Researcher: The site on this succinate dehydrogenase, from a Paracoccaceae bacterium, mixes oily side chains with polar groups and loop backbone. How can a binder cover the former without stranding the latter away from water?

The target is: MRVWPLLTVALVVGCAPAQEAMDDVARAQAKGVVTPIVERNFPGTNATVVSDCVIDNASAGEILSIAQASVTGVDERTLKTVSDIIQRPDTINCVFRQGVFLFPEASNNG

The starting minibinder is: SDDDDDKILKILKKERKSLIKEMKALEKALRALEAAGEGGSEAAEAIREALIALFYEFIHVSQLIPKIKKIKKKKNN

Structure prediction before any mutation:
């Protein structure tokens, strides 16, 4: 009886670190796709701030879809997904609560 | 007409530039309040609300510009 509970516990522990690593990779790949899209479509903005808020407010499915574009290329579906996330109230609120400038001083002066 | 589309683009680009200028001034005020330890004040929150509203306008204007350019391109073809 005492040996049986120890075997059950040992089997459960092994899966979480691999899943977290894959989620981190997907988020990093998605950020690499979103940043150039922001630079092109919203000139003058701090693309890092906007991209971080997009990733933080995207669903897991949206992150995976955007990350795929790093391999398959950016298309209209990618642009629509990013645009939809940017327009969310939570994303916009995120942008102005980061404590950094959305419009860096050098951006307007060129 | 093509002339109307050119006028609309000029107005939208001017509005986008004006929105950026206005938001930069408000951001400067907001960062000054945060540096003074007043980032949680009613003044700072009012500035954030204004910035949020202006950023919605900025997004809207920024998305209209390529749509108008696409319409103009079709008329010229």
């Amino acid at each position: 009886m005492r040996v049986w509970p120890l075997l059950t516990v040992a089997l459960v522990v092994g899966c979480a670190p691999a899943q977290e690593a894959m989620d981190d990779v997907a988020r990093a790949q998605a950020k690499g796709v979103v940043t150039p899209i922001v630079e092109r479509n919203f000139p003058g903005t701090n693309a890092t701030v906007v991209s971080d808020c997009v990733i933080d407010n995207a669903s897991a499915g949206e992150i995976l879809s955007i990350a795929q574009a790093s391999v398959t290329g950016v298309d209209e579906r990618t642009l629509k997904t990013v645009s939809d996330i940017i327009q969310r109230p939570d994303t916009i609120n995120c942008v102005f609560r980061q404590g950094v400038f959305l419009f860096p001083e050098a951006s307007n002066n060129g | 007409s093509d002339d109307d589309d050119d006028k609309i683009l000029k107005i939208l680009k001017k509005e986008r530039k004006s929105l950026i200028k206005e938001m930069k001034a408000l951001e400067k005020a907001l960062r000054a309040l945060e540096a003074a330890g007043e980032g949680g004040s009613e003044a700072a929150e009012a500035i954030r609300e204004a910035l949020i509203a202006l950023f919605y306008e900025f997004i809207h204007v920024s998305q209209l510009i390529p749509k108008i350019k696409k319409i103009k391109k079709k008329k010229n073809n």

Modeller: It tries with two helices. The first lies along the target loop around Phe103, while the second crosses target Phe96, Ile92 and Phe42. All structures and outcomes here are computed, not measured. Each design is compared with the baseline, meaning the best one so far.

Researcher: Is P66V a gain, a loss or neutral for binding?

Modeller: A predicted gain, so it becomes the baseline. Binder Pro66, in the second helix, has no steady partner, whereas valine rests against target Asn41. Valine also restores a backbone NH that proline lacks, so a more regular helix may contribute.

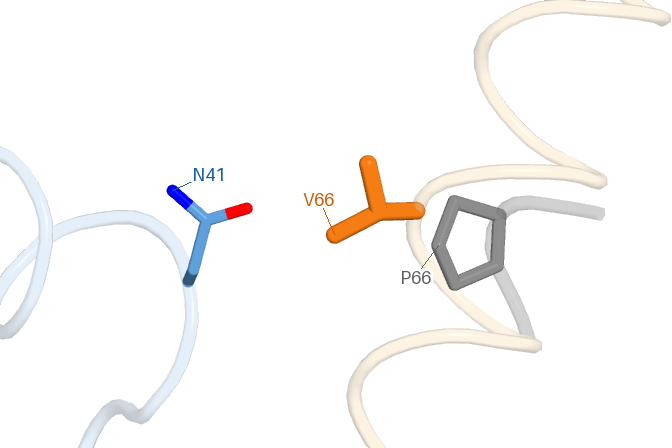
P66V near target Asn41, with the old side chain gray, the new one orange and target residues blue. In every panel, a dashed line is a polar contact in that particular model; the text follows the consensus of the predictions, so the two can differ.

Researcher: I need something at least as good as the baseline. Does E27D with L30D clear that bar?

Modeller: No, it is predicted to fall far short. In the first helix, binder Glu27 lies against target Phe101 and Leu102 and hydrogen-bonds to the backbone of Leu102 and Phe103. Aspartate, a carbon shorter, only grazes Gly99 and Val100. Binder position 30 loses its faint touch on target Phe96. Lost reach is a plausible cause, though the substitutions aren't separated.

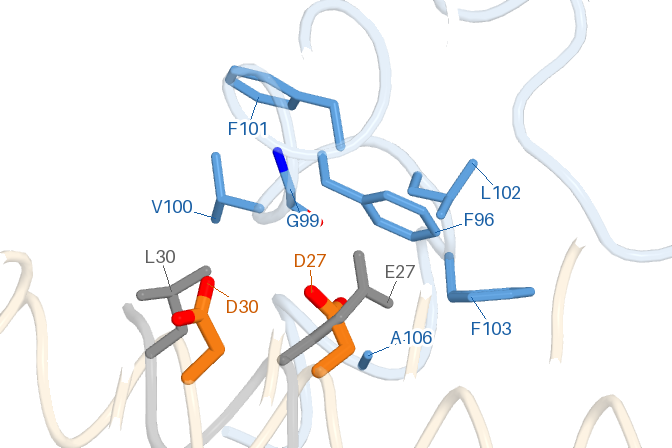
E27D and L30D beside target Phe96 and the stretch from Gly99 to Phe103.

Researcher: What do Y56N and Q63Y do to target engagement?

Modeller: Probably weaken it greatly. In the second helix, asparagine keeps Tyr56's contact with target Gln87 but loses its backbone hydrogen bond there and its contact with Ile92. Tyr63 trades a hydrogen bond to target Ser83 for contact with Leu79 and Lys80. Uncovering the oily Ile92 may be part of the cost.

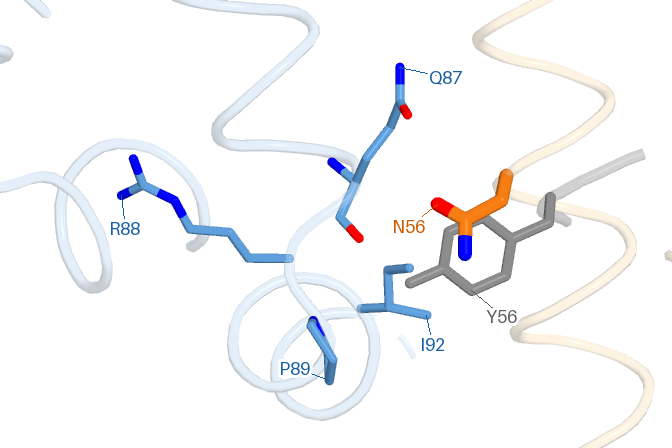
Y56N with target Gln87, Arg88, Pro89 and Ile92.

Researcher: Do K24Y, E27I, I52W and Q63H together push affinity up or down?

Modeller: Far down, in the prediction, with no reliable placement of the binder. The old residues, spread over both helices, meet target Phe103, the neighbouring backbone, Ile92, Phe96 and Ser83. Isoleucine cannot make Glu27's side-chain hydrogen bonds, and tryptophan may be too bulky, but the blame can't be assigned.

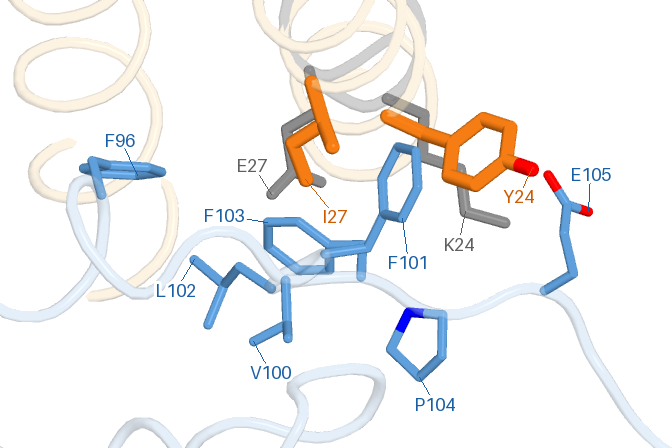
E27I and K24Y, laid onto the baseline's pose, near target Phe101 to Glu105.

Researcher: Does Q63L make this a better binder?

Modeller: No, it is predicted to be about the same, and Gln63 stays. Leucine gives up the hydrogen bond to target Ser83 but nestles against Ser83 and Phe42. Nonpolar contact seems to compensate for the bond.

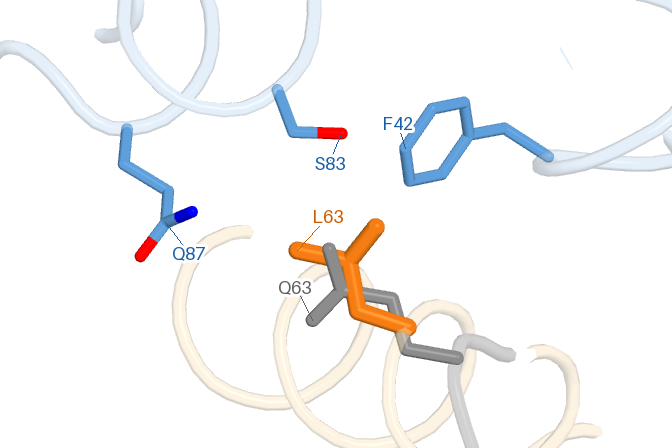
Q63L among target Phe42, Ser83 and Gln87.

Researcher: Do E27W and R48E reduce affinity?

Modeller: Yes, the predicted drop is large. In the second helix, Glu48 replaces a like-charge encounter with target Arg97 by a salt bridge, which sounds helpful. But Trp27 lies over target Gly99 to Phe101 without the backbone hydrogen bonds, and binder Arg31 loses contact with Gly99 and Phe101. I suspect the disturbed loop contacts outweigh the charge pairing.

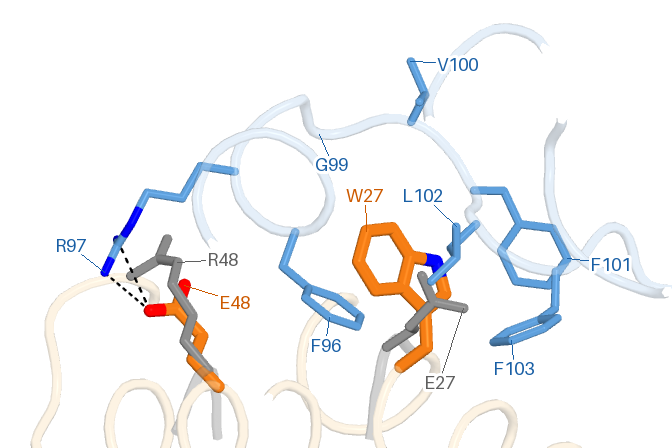
E27W and R48E with target Phe96, Arg97 and Gly99 to Phe103.

Researcher: How would you label E45K, R48Y, I52L and K70L together: gain, loss or neutral?

Modeller: A large predicted loss. All lie in the second helix. Lys45 forfeits the salt bridge to target Arg97, and Leu70 still touches target Glu76 but cannot pair with its charge. Tyr48 and Leu52 both meet target Phe96, with position 52 letting go of Ile92. The broken charge pairs are plausible contributors.

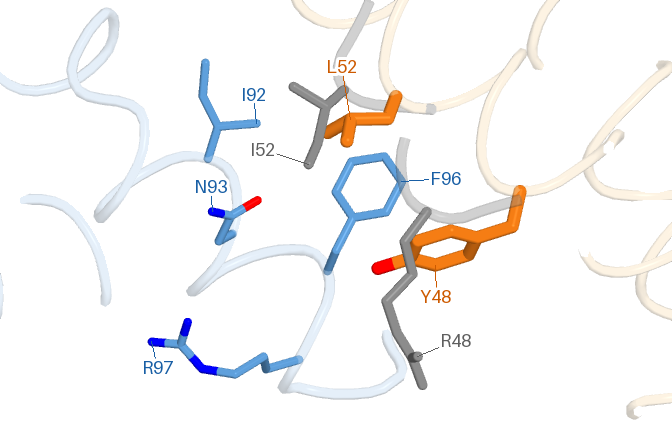
I52L and R48Y near target Ile92, Asn93, Phe96 and Arg97.

Researcher: Is L30F with F58I at least as good as the baseline?

Modeller: No, it falls short in the prediction. Binder Phe58, in the second helix, spans target Phe42, Thr45 and Phe103, while isoleucine reaches only Phe42. Phe30 finds target Val100, but the binder shifts and its Glu45 parts from target Arg97. The smaller side chain at 58 may be unable to bridge the target's loops.

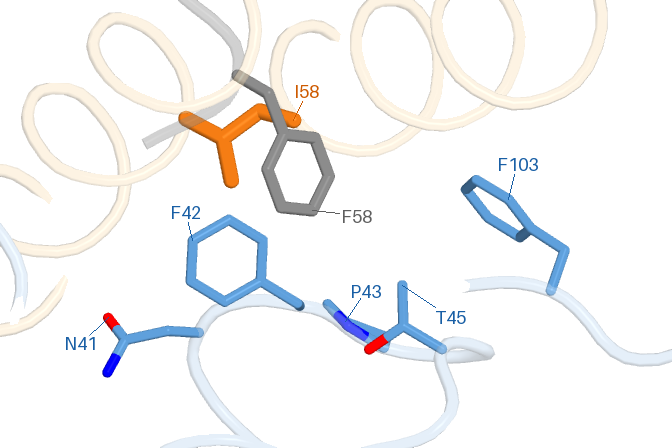
F58I with target Phe42, Pro43, Thr45 and Phe103.

Researcher: What consequence do you expect from K13R and I52T?

Modeller: Probably stronger engagement, and both carry forward. Arg13, in the first helix, brushes target Gly110, where lysine had no steady contact. Thr52 keeps target Ile92 but releases Phe96, and binder Lys24 gains a hydrogen bond to the backbone of target Glu105. These small changes don't clearly explain the improvement.

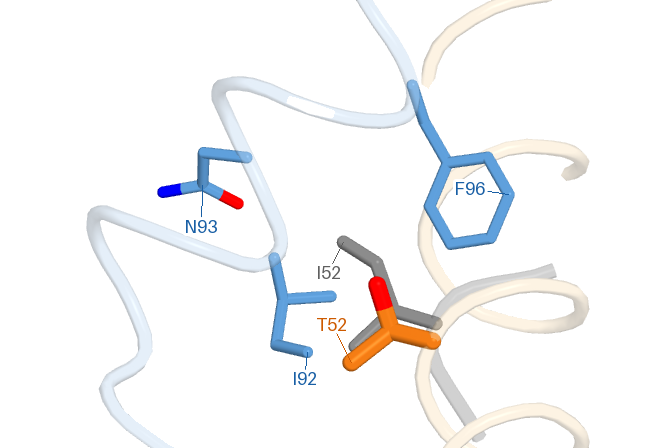
I52T beside target Ile92, Asn93 and Phe96.

Researcher: In your opinion, do K17R and R48M move affinity up or down?

Modeller: Up, by prediction, making this the baseline. Arg17, in the first helix, touches target Gly110 as lysine did. Met48 gives up arginine's hydrogen bond to the target Phe96 backbone but lies along Asn93, Phe96 and Arg97, with no charge to repel Arg97. Binder Glu34 now pairs with Arg97, and binder Arg31 bonds to the Phe96 backbone. Relief of repulsion is an attractive explanation, though methionine isn't tested alone.

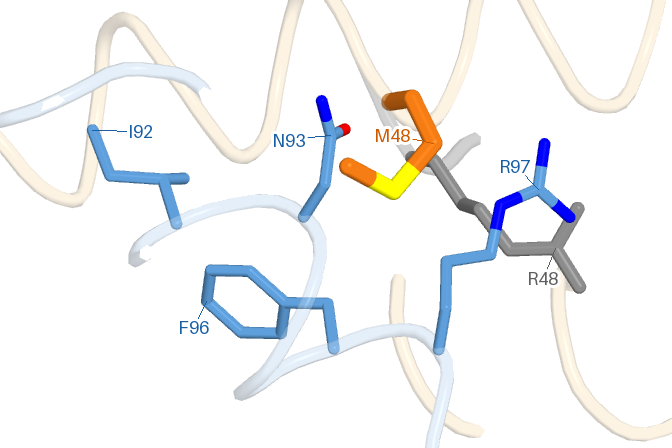
R48M with target Ile92, Asn93, Phe96 and Arg97.

Researcher: Do F55H, F58L, I59L and V66R make a better binder?

Modeller: No, a far worse one is predicted, and its position on the target is uncertain. These substitutions alter the second helix's oily face: Phe55 against target Ile86, Ile92, Phe96 and Leu102, Phe58 and Ile59 against Phe42, and Val66 against Asn41. Polar histidine probably suits that greasy patch poorly, but any of them could contribute.

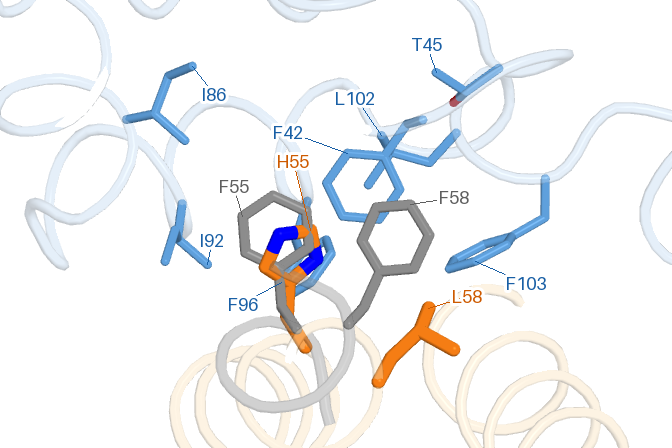
F55H and F58L with target Phe42, Ile86, Ile92, Phe96, Leu102 and Phe103.

Researcher: Does E27M with S62Q lower affinity?

Modeller: Yes, sharply, in the prediction. Met27 touches target Phe96 and Gly99 but makes none of glutamate's backbone hydrogen bonds. In the second helix, Ser62 fits against target Phe42, while the longer glutamine only skims Asn41. Length alone seems insufficient at 27, although Gln62 may share the cost.

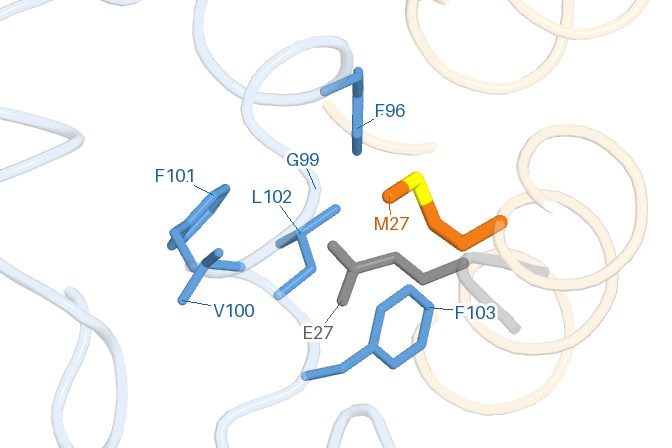
E27M near target Phe96 and Gly99 to Phe103.

Researcher: Gain, loss or neutral for K24R, Y56L, F58Y and K74A?

Modeller: A predicted gain, and all join the baseline. Tyr58 keeps the ring's contacts with target Phe42, Thr45 and Phe103 and adds hydrogen bonds to the backbone of Phe42 and Pro43. Arg24 bonds to the target backbone at Phe103 instead of Glu105. Leu56 loses tyrosine's hydrogen bond but still covers target Gln87 and Ile92, and position 74 has no steady contact either way. Tyr58's hydroxyl is an appealing explanation, but the credit belongs to the set.

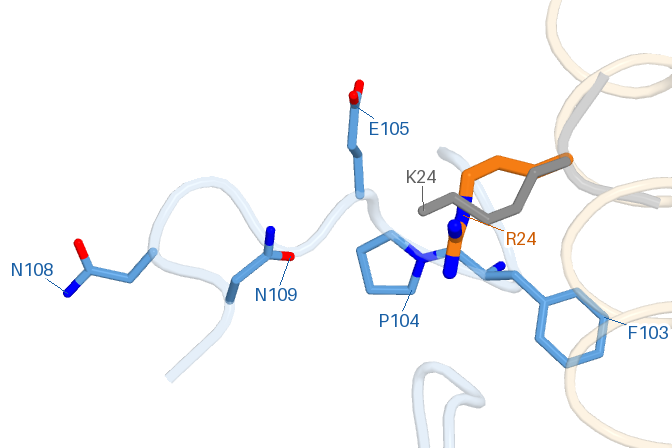
K24R with target Phe103, Pro104 and Glu105.

Researcher: Does I20M with L51R meet the baseline's standard?

Modeller: No, it is expected to miss by a wide margin. In the first helix, Met20 leaves target Phe103 for Gly44 and Phe101. Arg51, in the second, still meets target Phe96, but brings a charge to an oily spot near Arg97. Binder Glu27 also loses its bond to the Phe103 backbone. Either substitution could be unsettling the loop.

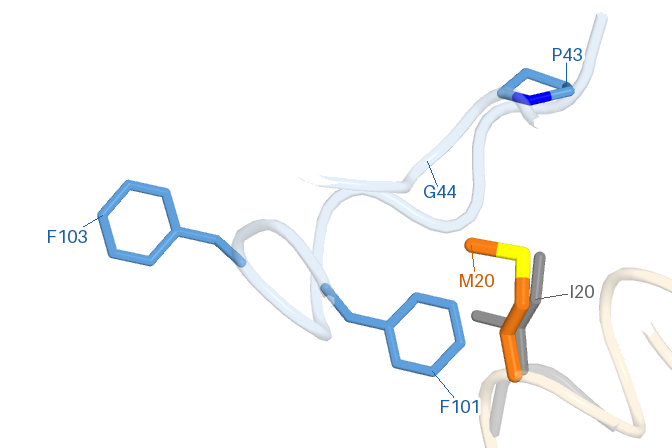
I20M near target Pro43, Gly44, Phe101 and Phe103.

Researcher: How should Y58L affect engagement?

Modeller: Probably much weaker engagement. Leucine retains only target Phe103, losing Phe42, Thr45 and the backbone hydrogen bonds. Because this substitution comes alone, it shows that position 58 matters, and suggests that being hydrophobic is not enough there.

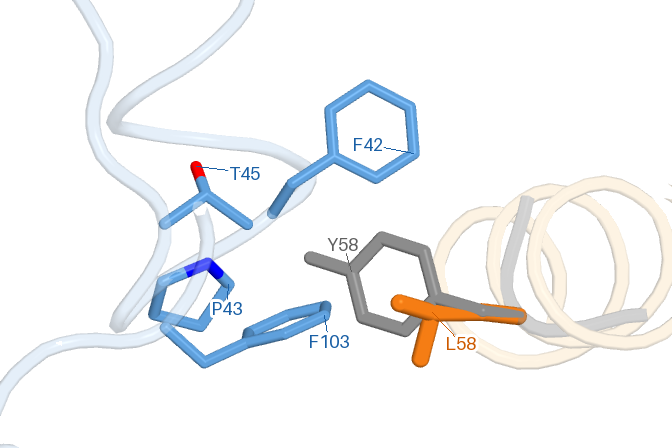
Y58L with target Phe42, Pro43, Thr45 and Phe103.

Researcher: And does Y58E push affinity up or down?

Modeller: Far down, as modelled. Glutamate makes only glancing contact with target Phe42 and Phe103. Unlike tyrosine's hydroxyl, a carboxylate cannot donate a hydrogen bond to a backbone carbonyl, and its charge probably sits badly between aromatic rings.

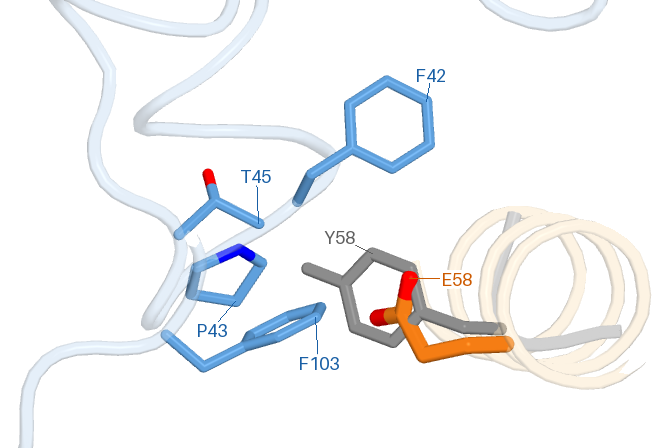
Y58E among target Phe42, Pro43, Thr45 and Phe103.

Researcher: Is the binder better with E34D and Y58P?

Modeller: No, it is predicted to be much worse. Asp34, in the first helix, loses the salt bridge to target Arg97 and hardly reaches Phe101. Pro58 keeps only target Phe42, and the binder shifts. Proline lacks the aromatic surface and may also distort the helix.

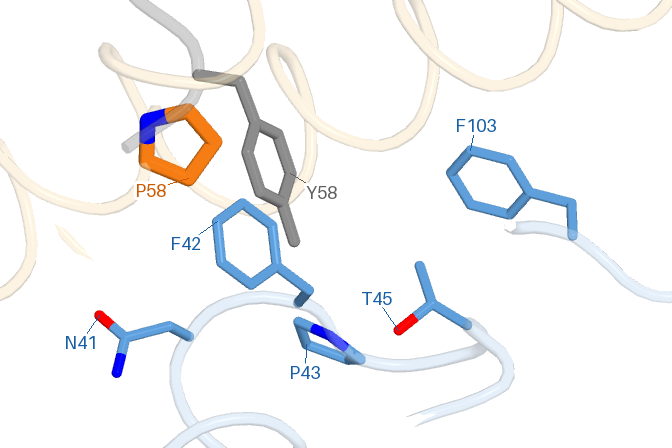
Y58P with target Asn41, Phe42, Pro43, Thr45 and Phe103.

Researcher: Do H60R and V66T weaken binding?

Modeller: No, predicted affinity stays about level, and the baseline is unchanged. In the second helix, Arg60 drops histidine's hydrogen bond to target Gln87, while Thr66, shaped like valine, gains one to target Asn41. The effects may cancel, or both may be small.

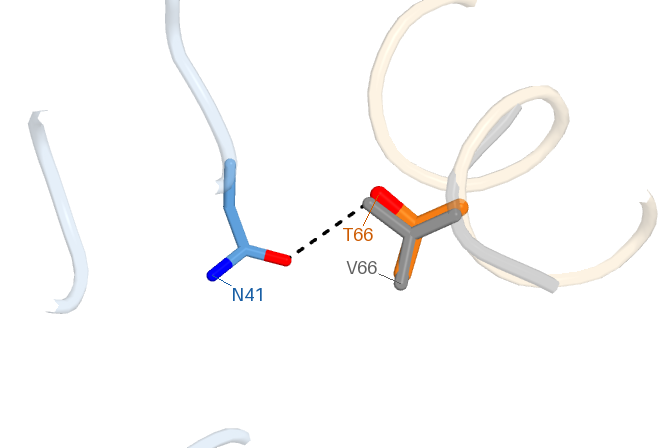
V66T beside target Asn41.

Researcher: Would you call H60L a gain, a loss or neutral?

Modeller: Neutral by prediction, so His60 stays. Leucine makes no steady contact, suggesting that the hydrogen bond to target Gln87 is worth little, perhaps because water can replace it.

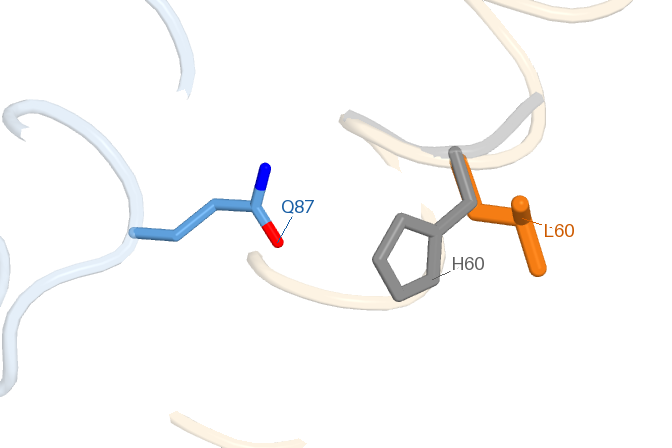
H60L near target Gln87.

Researcher: Which design is best overall?

Modeller: The one carrying K13R, K17R, K24R, R48M, I52T, Y56L, F58Y, P66V and K74A. It is predicted to bind far better than the start, with a confidently modelled interface.

Its sequence is: SDDDDDKILKILRKERRSLIKEMRALEKALRALEAAGEGGSEAAEAIMEALTALFLEYIHVSQLIVKIKKIKKAKNN

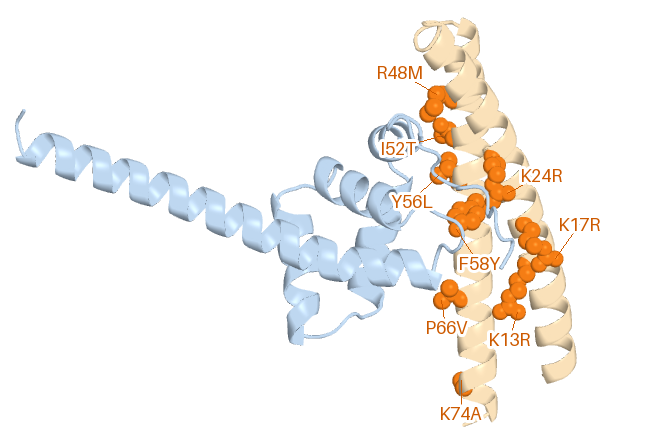
The final complex, with the target pale blue, the binder pale orange and side chains that differ from the start as orange spheres.

Researcher: So what does this target want from a binder?

Modeller: The predictions favor an oily core with well-placed hydrogen bonds. The clearest case is binder position 58: an aromatic ring spanning target Phe42, Thr45 and Phe103, with tyrosine also bonding to the backbone. Around it, binder Ile20, Leu51, Phe55, Leu56 and Ile59 cover the target's nonpolar side chains.

Binder Glu27, with Arg24 and Arg31, holds the target backbone between Phe96 and Phe103. Every design replacing Glu27 fares far worse, though always with other substitutions present. Near target Arg97, the favored arrangement is acidic residues at binder positions 34 and 45, with uncharged methionine at 48. Valine is preferred to proline at 66, where threonine also seems acceptable, and positions 60 and 63 tolerate leucine.

The predictions argue against a nonaromatic residue at 58 and, less directly, against polar or charged groups in the oily core, shortening the glutamates or giving up their backbone bonds and salt bridges.